Scientist: What is the target here?

Colleague: An ABC-type transport auxiliary lipoprotein component domain-containing protein from Methylocucumis oryzae; the sequence may be only one of its domains.

Scientist: These are the two chains, numbered from the first residue shown.
Target sequence: MSGCAGTPATHFYQLSVLTKPKTGFAPRTEPLRIGVGPLALAAVLQREQIVTKEHDNHVAIAEFHHWAEPLQDGLLQVITHNLANIQPEFEFYRYAWSAYGSVDYKIIIDITRLDAVLGQHADLEASWVIMNEAKHQPVLSQRTKLSVPLASDNYLDLVACYNELLVKLTEQIAVSLGFLIHK
Starting design, a 63-residue minibinder: MPDLTREEALALARKMSKIVGETADQIIEQKGDKLSDEEKEEIRRRAMKYGSEIADAILARAQ

This is the structural model for those sequences.
Amino acid sequence: MSGCAGTPATHFYQLSVLTKPKTGFAPRTEPLRIGVGPLALAAVLQREQIVTKEHDNHVAIAEFHHWAEPLQDGLLQVITHNLANIQPEFEFYRYAWSAYGSVDYKIIIDITRLDAVLGQHADLEASWVIMNEAKHQPVLSQRTKLSVPLASDNYLDLVACYNELLVKLTEQIAVSLGFLIHK
Amino acid sequence: MPDLTREEALALARKMSKIVGETADQIIEQKGDKLSDEEKEEIRRRAMKYGSEIADAILARAQ
């Protein structure tokens, strides 16, 4: 076998937005403006390569499997878009929204865990806070822990698992927001 | 999605009602020692009402 085989191709992956039907109330004539972010992400995940776990303390960094954009930006974009699809009665603005004016509420998100163990599972843990911006007060603080099976070593399946985890997270956030507004 | 069959709308309505109930349970659990039994029951009542309203809105779109 030749030791001069060509360089393996690098594959680029992108998170996907929710395409499911909208589930909230119809848009209002004067919709509340909801800021989404800032979003915090662990430093080990702030790289181009997809990061997986082999064991609790053993991280694998994929040389030939990359995010097509910074993961933090992709997460924030997908979360914002998913919320808008779930809760059409509100207007959602991605951080930084200064060009859009003020917001009525802000959702601060800390992704404390986003792990994929190839052939086993993918996990998401997030702490998130809904802030009333006019009152400068938190109105809800929640923690979400989610896990889905990942039956393969395939990175497309890993991305599909992450998309599923994000759908579940955004469903909880959207329902919580609607719950706060509809008393 | 602008067009839903009745079966799709029913499935979606059931899913959303479950998520609303689970969300209420998580709020109660995470604030539990700061909530009276009366406050917990009010959260559950509001969740049932909100879940029913979302379900009705979803089902109305299927027709």
Which part of the target does the binder face?

Colleague: Mostly a helix near the target's C-terminal end, from Glu171 to Leu180, with Val175 and Phe179 on it. Beside it lie a strand, Pro138 to Gln142, and a loop, Lys20 to Phe25. The binder lays two helices across this. In the starting design, helix 1 puts Lys15 in a salt bridge with the target's Glu171, and Ile19, Val20, Thr23 and Ile27 along the target helix. Helix 2 brings Arg46, Ala47 and Tyr50 to Phe179, and Ile54 and Ala57 to Phe25. All structures and outcomes here are computed, not measured, so real binding could turn out differently.

Scientist: The first step joins two substitutions on binder helix 2, Ala47Leu + Arg61Leu. Is binding to the target diminished in this variant?

Colleague: No, it is predicted to be about the same, so the working design stays as it is. Ala47 sits against the target's Phe179, but Leu47 only grazes it. Arg61 hovers near Pro21, Lys22 and Thr23, and Leu61 has no steady contact. The pose also shifts, so the two effects can't be separated.

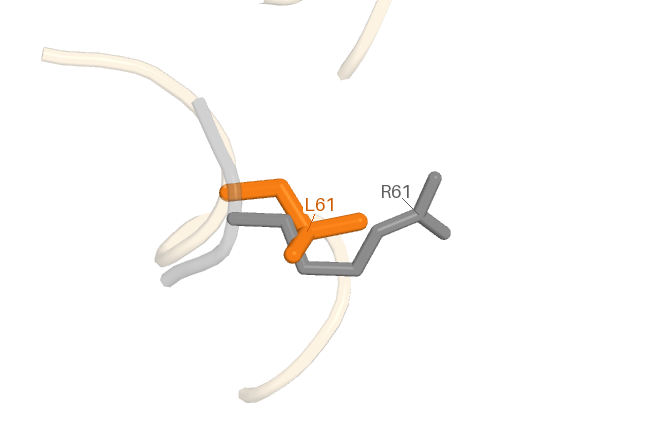
Close-up of Arg61Leu, old side chain gray and new one orange, with the old binder laid onto the new pose; target residues would be blue, but none is close enough to be drawn. Throughout, dashed lines are the polar contacts of just the one model drawn; the text follows the consensus of the predictions, so the two can differ.

Scientist: Next is Arg46Trp, also on helix 2. Would it tighten or loosen the grip on the target?

Colleague: Loosen it, the model predicts, so Arg46 stays. Arg46 hydrogen-bonds to the backbone of the target's Phe179 and lies against its ring. Trp46 still touches Phe179 and adds Lys183, but the hydrogen bond goes, and neighbouring Ala47 loses Phe179. Probably the extra aromatic surface doesn't make up for that lost polar contact.

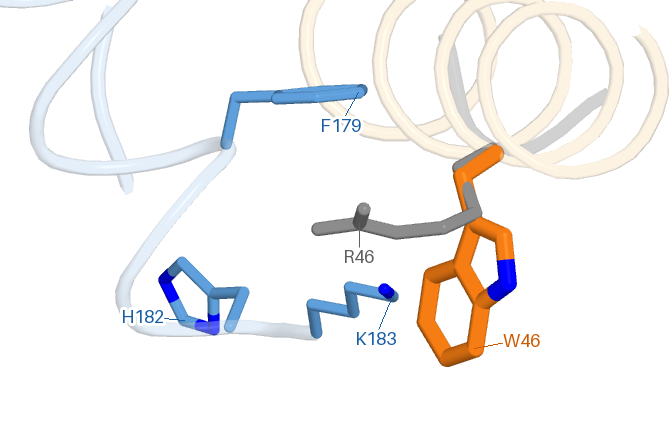
Close-up of Arg46Trp with target residues Phe179, His182 and Lys183.

Scientist: The next step returns to position 61 with Arg61Glu alone. Does it favour binding or disfavour it?

Colleague: Neither, it seems; predicted binding hardly moves, and the working design keeps Arg61. A negative side chain might be expected to suit the target's Lys22, yet Glu61 makes no steady contact. Arg61 was only loosely placed itself, which may be why so little changes.

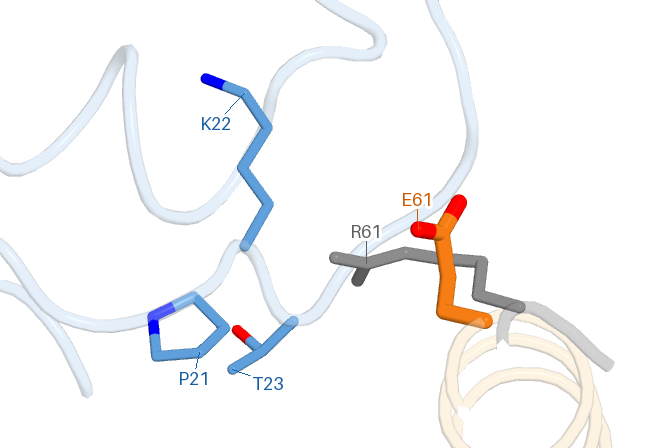
Close-up of Arg61Glu with target residues Pro21, Lys22 and Thr23.

Scientist: Now two substitutions on helix 1, Lys15Arg + Ile27Leu. Is binding diminished?

Colleague: No, it is predicted to be enhanced, and both substitutions join the working design. Arg15 keeps the salt bridge to the target's Glu171. Leu27 leaves Leu140 and Phe179 for Leu180, so it stays in greasy surroundings. Nearby, Met16 gains Glu171 and Val175, and Ile19 gains Gln172, while Thr23 loses Val175. The pair may simply let helix 1 settle better, but nothing here says which substitution matters more.

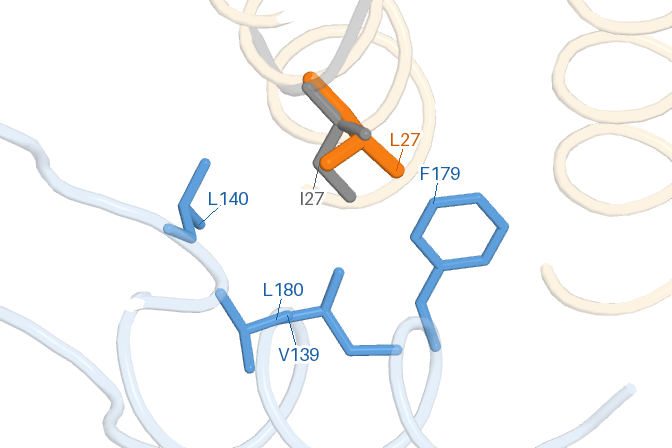
Close-up of Ile27Leu, the old binder laid onto the new pose, with target residues Val139, Leu140, Phe179 and Leu180.

Scientist: On helix 2, Tyr50Trp. Would that tighten or loosen the grip?

Colleague: Loosen it, by prediction, so Tyr50 stays. Tyr50 touches the target's Phe25, Gly178, Phe179 and His182, and hydrogen-bonds to Gln87. Trp50 keeps all four contacts but loses the hydrogen bond, and Val20 on helix 1 loses Phe179. The likely lesson is that this spot uses tyrosine's hydroxyl as well as its ring.

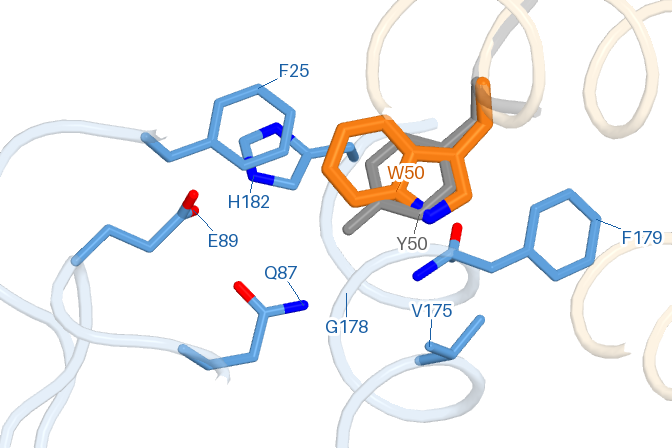
Close-up of Tyr50Trp with target residues Phe25, Gln87, Glu89, Val175, Gly178, Phe179 and His182.

Scientist: Then one substitution on each helix, Ala24His + Ala57Pro. Does the pair favour binding or disfavour it?

Colleague: It disfavours it, with a large predicted loss, and neither is kept. Ala24 sits on the target's Phe179 and Ala57 on Gly24; both replacements lose steady contact, and the pose changes. Proline tends to disrupt a helix, and histidine is far bulkier than alanine, so either could be responsible. This step can't say which.

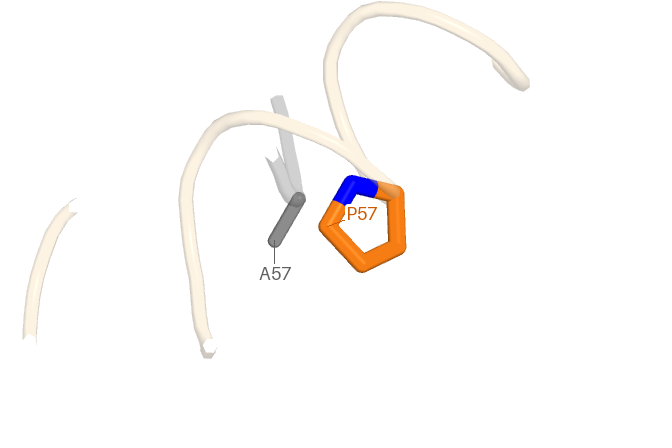
Close-up of Ala57Pro, the old binder laid onto the new pose, with no target residue close enough to be drawn.

Scientist: Gln26Ala, on helix 1, trims a side chain that lies against the target's Gln142. Is binding diminished?

Colleague: No, it is predicted to be enhanced, and Ala26 joins the working design. The contacts don't explain it: Gln26 packs against Gln142, while Ala26 only brushes Leu140 and Gln142. Perhaps the longer polar side chain costs more to hold there than it returns.

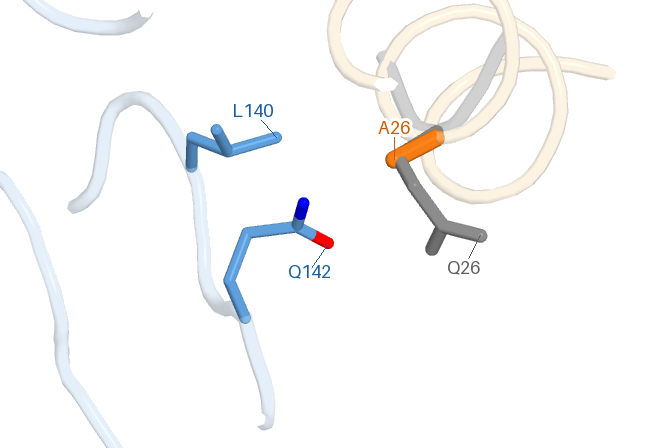
Close-up of Gln26Ala with target residues Leu140 and Gln142.

Scientist: Met16Tyr comes next, near the start of the target helix. Tighten or loosen?

Colleague: Tighten it, the model predicts, so Tyr16 is carried forward. Met16 touches the target's Thr23, Glu171 and Val175. Tyr16 keeps those, reaches Lys22 and Ile86 as well, and adds a hydrogen bond to Glu171. Ile19 gives up Glu171 in exchange. A ring with a polar hydroxyl plausibly suits this mix of greasy and charged neighbours better than methionine does.

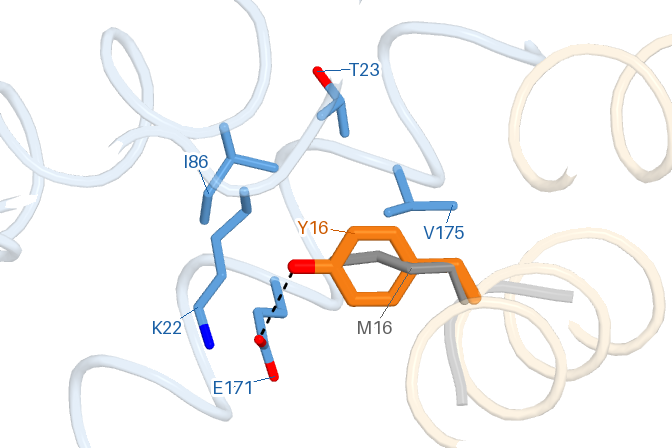
Close-up of Met16Tyr with target residues Lys22, Thr23, Ile86, Glu171 and Val175.

Scientist: On helix 2, Ile54Val. Does it favour binding or disfavour it?

Colleague: Neither, it seems; the predicted change is negligible, and Ile54 stays. Ile54 touches the target's Thr23, Phe25 and Val175, while the shorter Val54 keeps only Phe25. Tyr16 also loses Lys22. Holding on to Phe25 may be enough here.

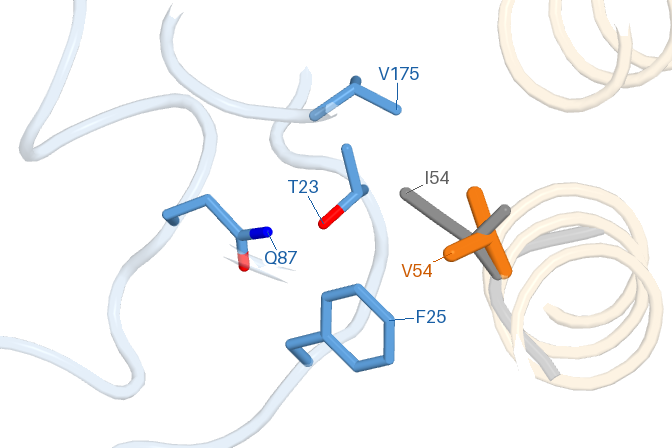
Close-up of Ile54Val with target residues Thr23, Phe25, Gln87 and Val175.

Scientist: Leu27Val revisits a position changed earlier. Is binding diminished?

Colleague: No, it is predicted to be essentially undiminished, though Leu27 remains in the working design. Leu27 rests on the target's Leu140 and Leu180; Val27, being shorter, only skims them. It is still greasy, which may be what counts.

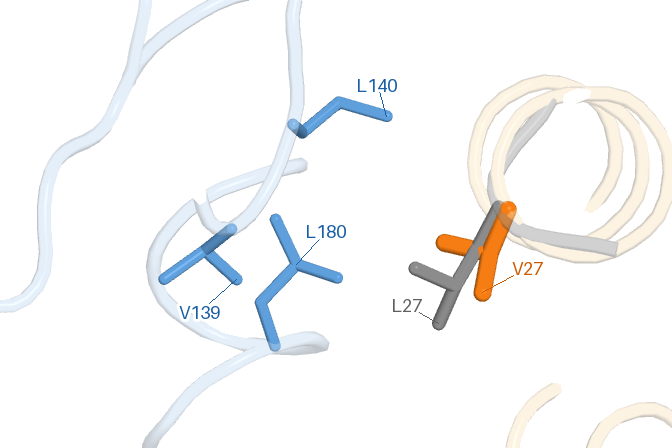
Close-up of Leu27Val with target residues Val139, Leu140 and Leu180.

Scientist: Lys31Arg, at the strand end of helix 1: would it tighten or loosen the grip?

Colleague: Neither, likely, so Lys31 stays. Lys31 hydrogen-bonds to the backbone of the target's Pro138, and Arg31 to that of the next residue, Val139. One backbone bond replaces another, with the positive charge kept, which fits the flat prediction. Ile19 also regains Glu171.

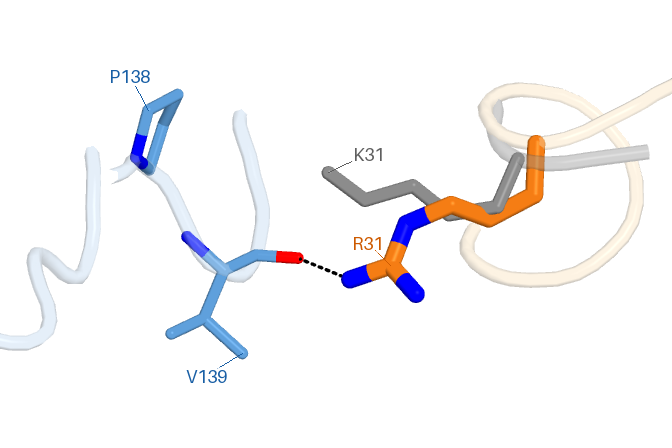
Close-up of Lys31Arg with target residues Pro138 and Val139.

Scientist: Position 54 again, now Ile54Leu. Does it favour or disfavour binding?

Colleague: Neither, it seems, by prediction, and Ile54 is kept. Like Val54, Leu54 holds the target's Phe25 but not Thr23 or Val175. Around it, Glu53 gains Phe25 and Arg61 gains a hydrogen bond to the backbone of Gly24, while Tyr16 loses Lys22 and Thr23, and Ala57 loses Gly24. These gains and losses may roughly cancel.

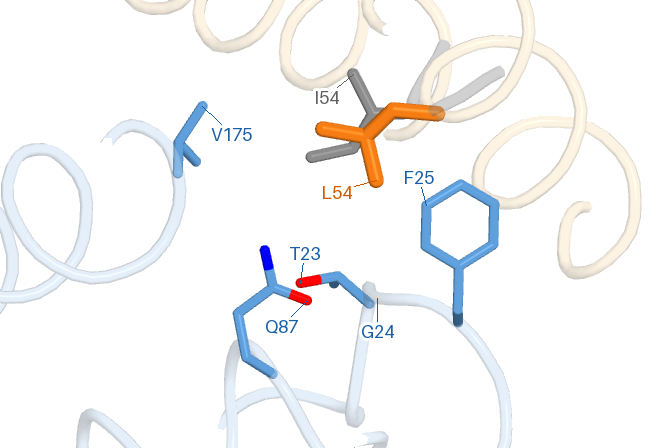
Close-up of Ile54Leu with target residues Thr23, Gly24, Phe25, Gln87 and Val175.

Scientist: Leu12Val, early in helix 1, where Leu12 touches the target's Lys22. Is binding diminished?

Colleague: No, it is predicted to be about the same, and Leu12 stays. Val12 loses Lys22, as does Tyr16. Arg15 also no longer sits close to Lys22, and since both are positive, that relief may offset the lost contacts.

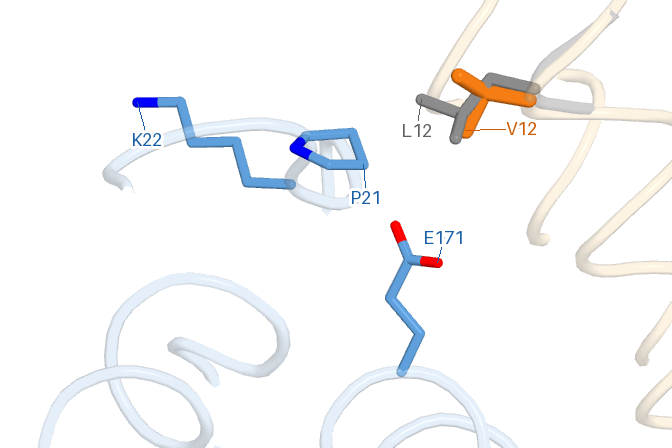
Close-up of Leu12Val with target residues Pro21, Lys22 and Glu171.

Scientist: Ala24Arg takes position 24 by itself. Tighten or loosen?

Colleague: Loosen it, and by a large predicted margin, so Ala24 stays. Arg24 does gain a hydrogen bond to the backbone of the target's Phe179, but the whole pose changes. The likely reason is size: alanine fits closely against Phe179, and a long charged side chain doesn't.

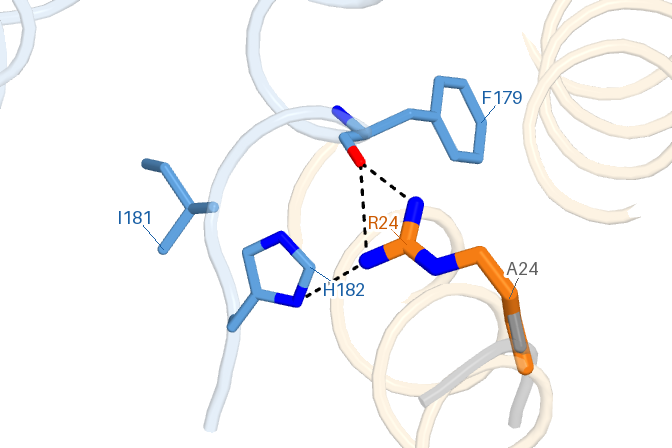
Close-up of Ala24Arg, the old binder laid onto the new pose, with target residues Phe179, Ile181 and His182.

Scientist: Ile43Phe, on helix 2 near the target's Phe179: does it favour or disfavour binding?

Colleague: It disfavours it, according to the model, and Ile43 stays. Phe43 grazes Phe179 just as Ile43 does, so its own contact explains nothing. Elsewhere, Thr23 loses Leu180 and Lys31 loses its hydrogen bond to Pro138, although Ile19 gains Glu171 and Leu27 gains Phe179. The bulkier ring may disturb how the helices sit.

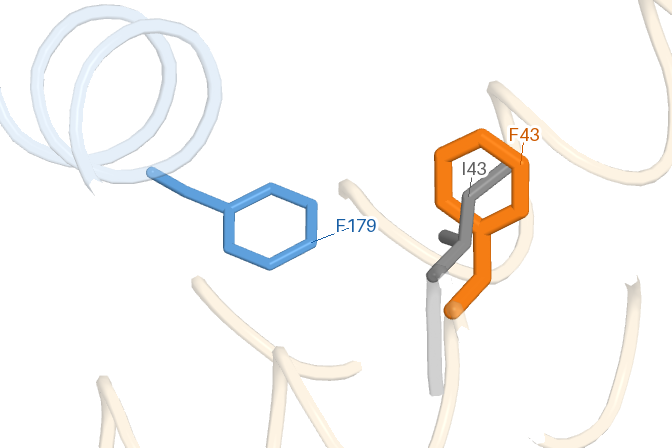
Close-up of Ile43Phe with target residue Phe179.

Scientist: Two on helix 1 together, Arg15Phe + Ile19Tyr. Is binding diminished?

Colleague: Yes, greatly diminished by prediction, and neither is kept. Phe15 touches the target's Glu171 and Gln172 but can't form Arg15's salt bridge with Glu171. Tyr19 keeps Ile19's contacts with Gln172 and Val175. Tyr16 loses Lys22 and Ile86, and Ile54 loses Thr23. The missing charge pair is a plausible cause, but Tyr19 can't be cleared.

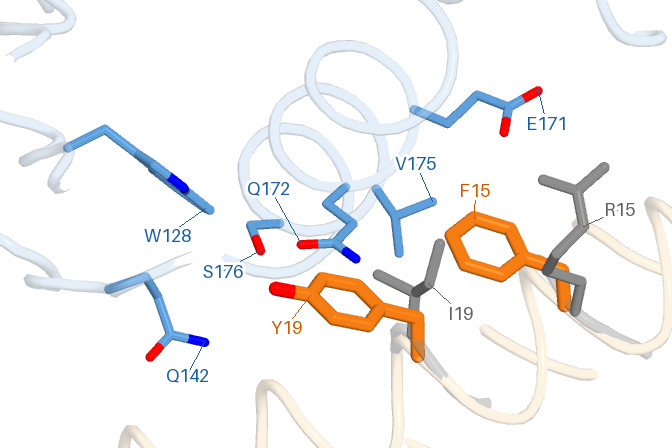
Close-up of Arg15Phe and Ile19Tyr with target residues Trp128, Gln142, Glu171, Gln172, Val175 and Ser176.

Scientist: And Val20Phe, in the middle of helix 1: tighten or loosen?

Colleague: Loosen it, the model predicts, so Val20 stays. Phe20 keeps the target's Phe179 and adds Val175, but Tyr16 loses Lys22 and Thr23. Leu4 and Leu12 pick up contacts with that loop, and Tyr16 gains a hydrogen bond to the backbone of Gly24. The larger ring probably shifts its neighbours more than it helps.

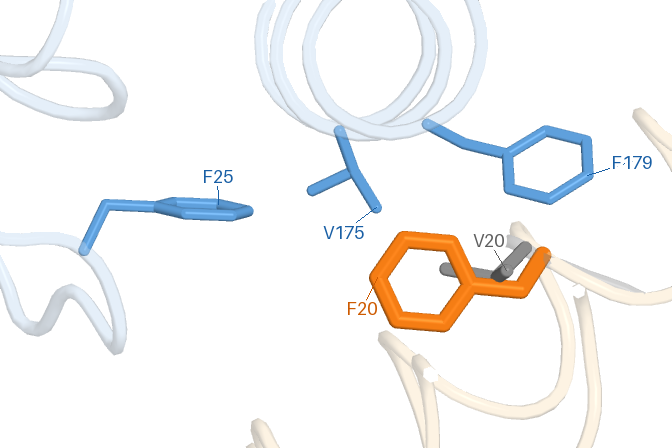
Close-up of Val20Phe with target residues Phe25, Val175 and Phe179.

Scientist: That is the last step. Where does the working design end up?

Colleague: With Lys15Arg, Met16Tyr, Gln26Ala and Ile27Leu. It is the best of the series, and its predicted binding is far better than the starting design's.
Final design: MPDLTREEALALARRYSKIVGETADALIEQKGDKLSDEEKEEIRRRAMKYGSEIADAILARAQ

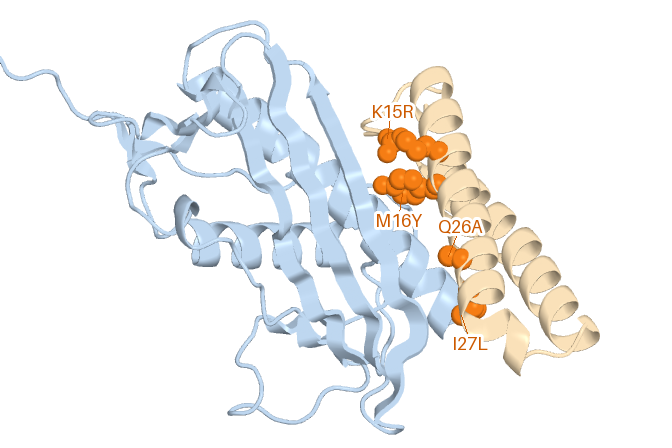
The whole final complex, target pale blue and binder pale orange, with the side chains that differ from the start as orange spheres.

Scientist: So what does this target want from a binder?

Colleague: The predictions favor two helices fitted closely around Phe179. On helix 1, position 16 favors tyrosine, which combines ring contacts with a hydrogen bond to Glu171. Position 15 seems to want a positive charge facing Glu171, though both steps there changed a second residue too. Position 27 accepts leucine or valine, and position 31 accepts lysine or arginine. Position 26 does better with alanine than glutamine.

Scientist: And what is best avoided?

Colleague: Bulk where the fit is close. Position 24 favors alanine: arginine alone is predicted to be very costly, and histidine fails in company with Ala57Pro. Valine at 20 and isoleucine at 43 are both favored over phenylalanine. On helix 2, keep Arg46 for the backbone of Phe179 and Tyr50 for Gln87, since tryptophan keeps the ring contacts at either place but loses the hydrogen bond. Position 54 needs only something greasy against Phe25, and 12 and 61, at the edge, matter little in the changes tried. Whether any of these designs really binds is still unknown.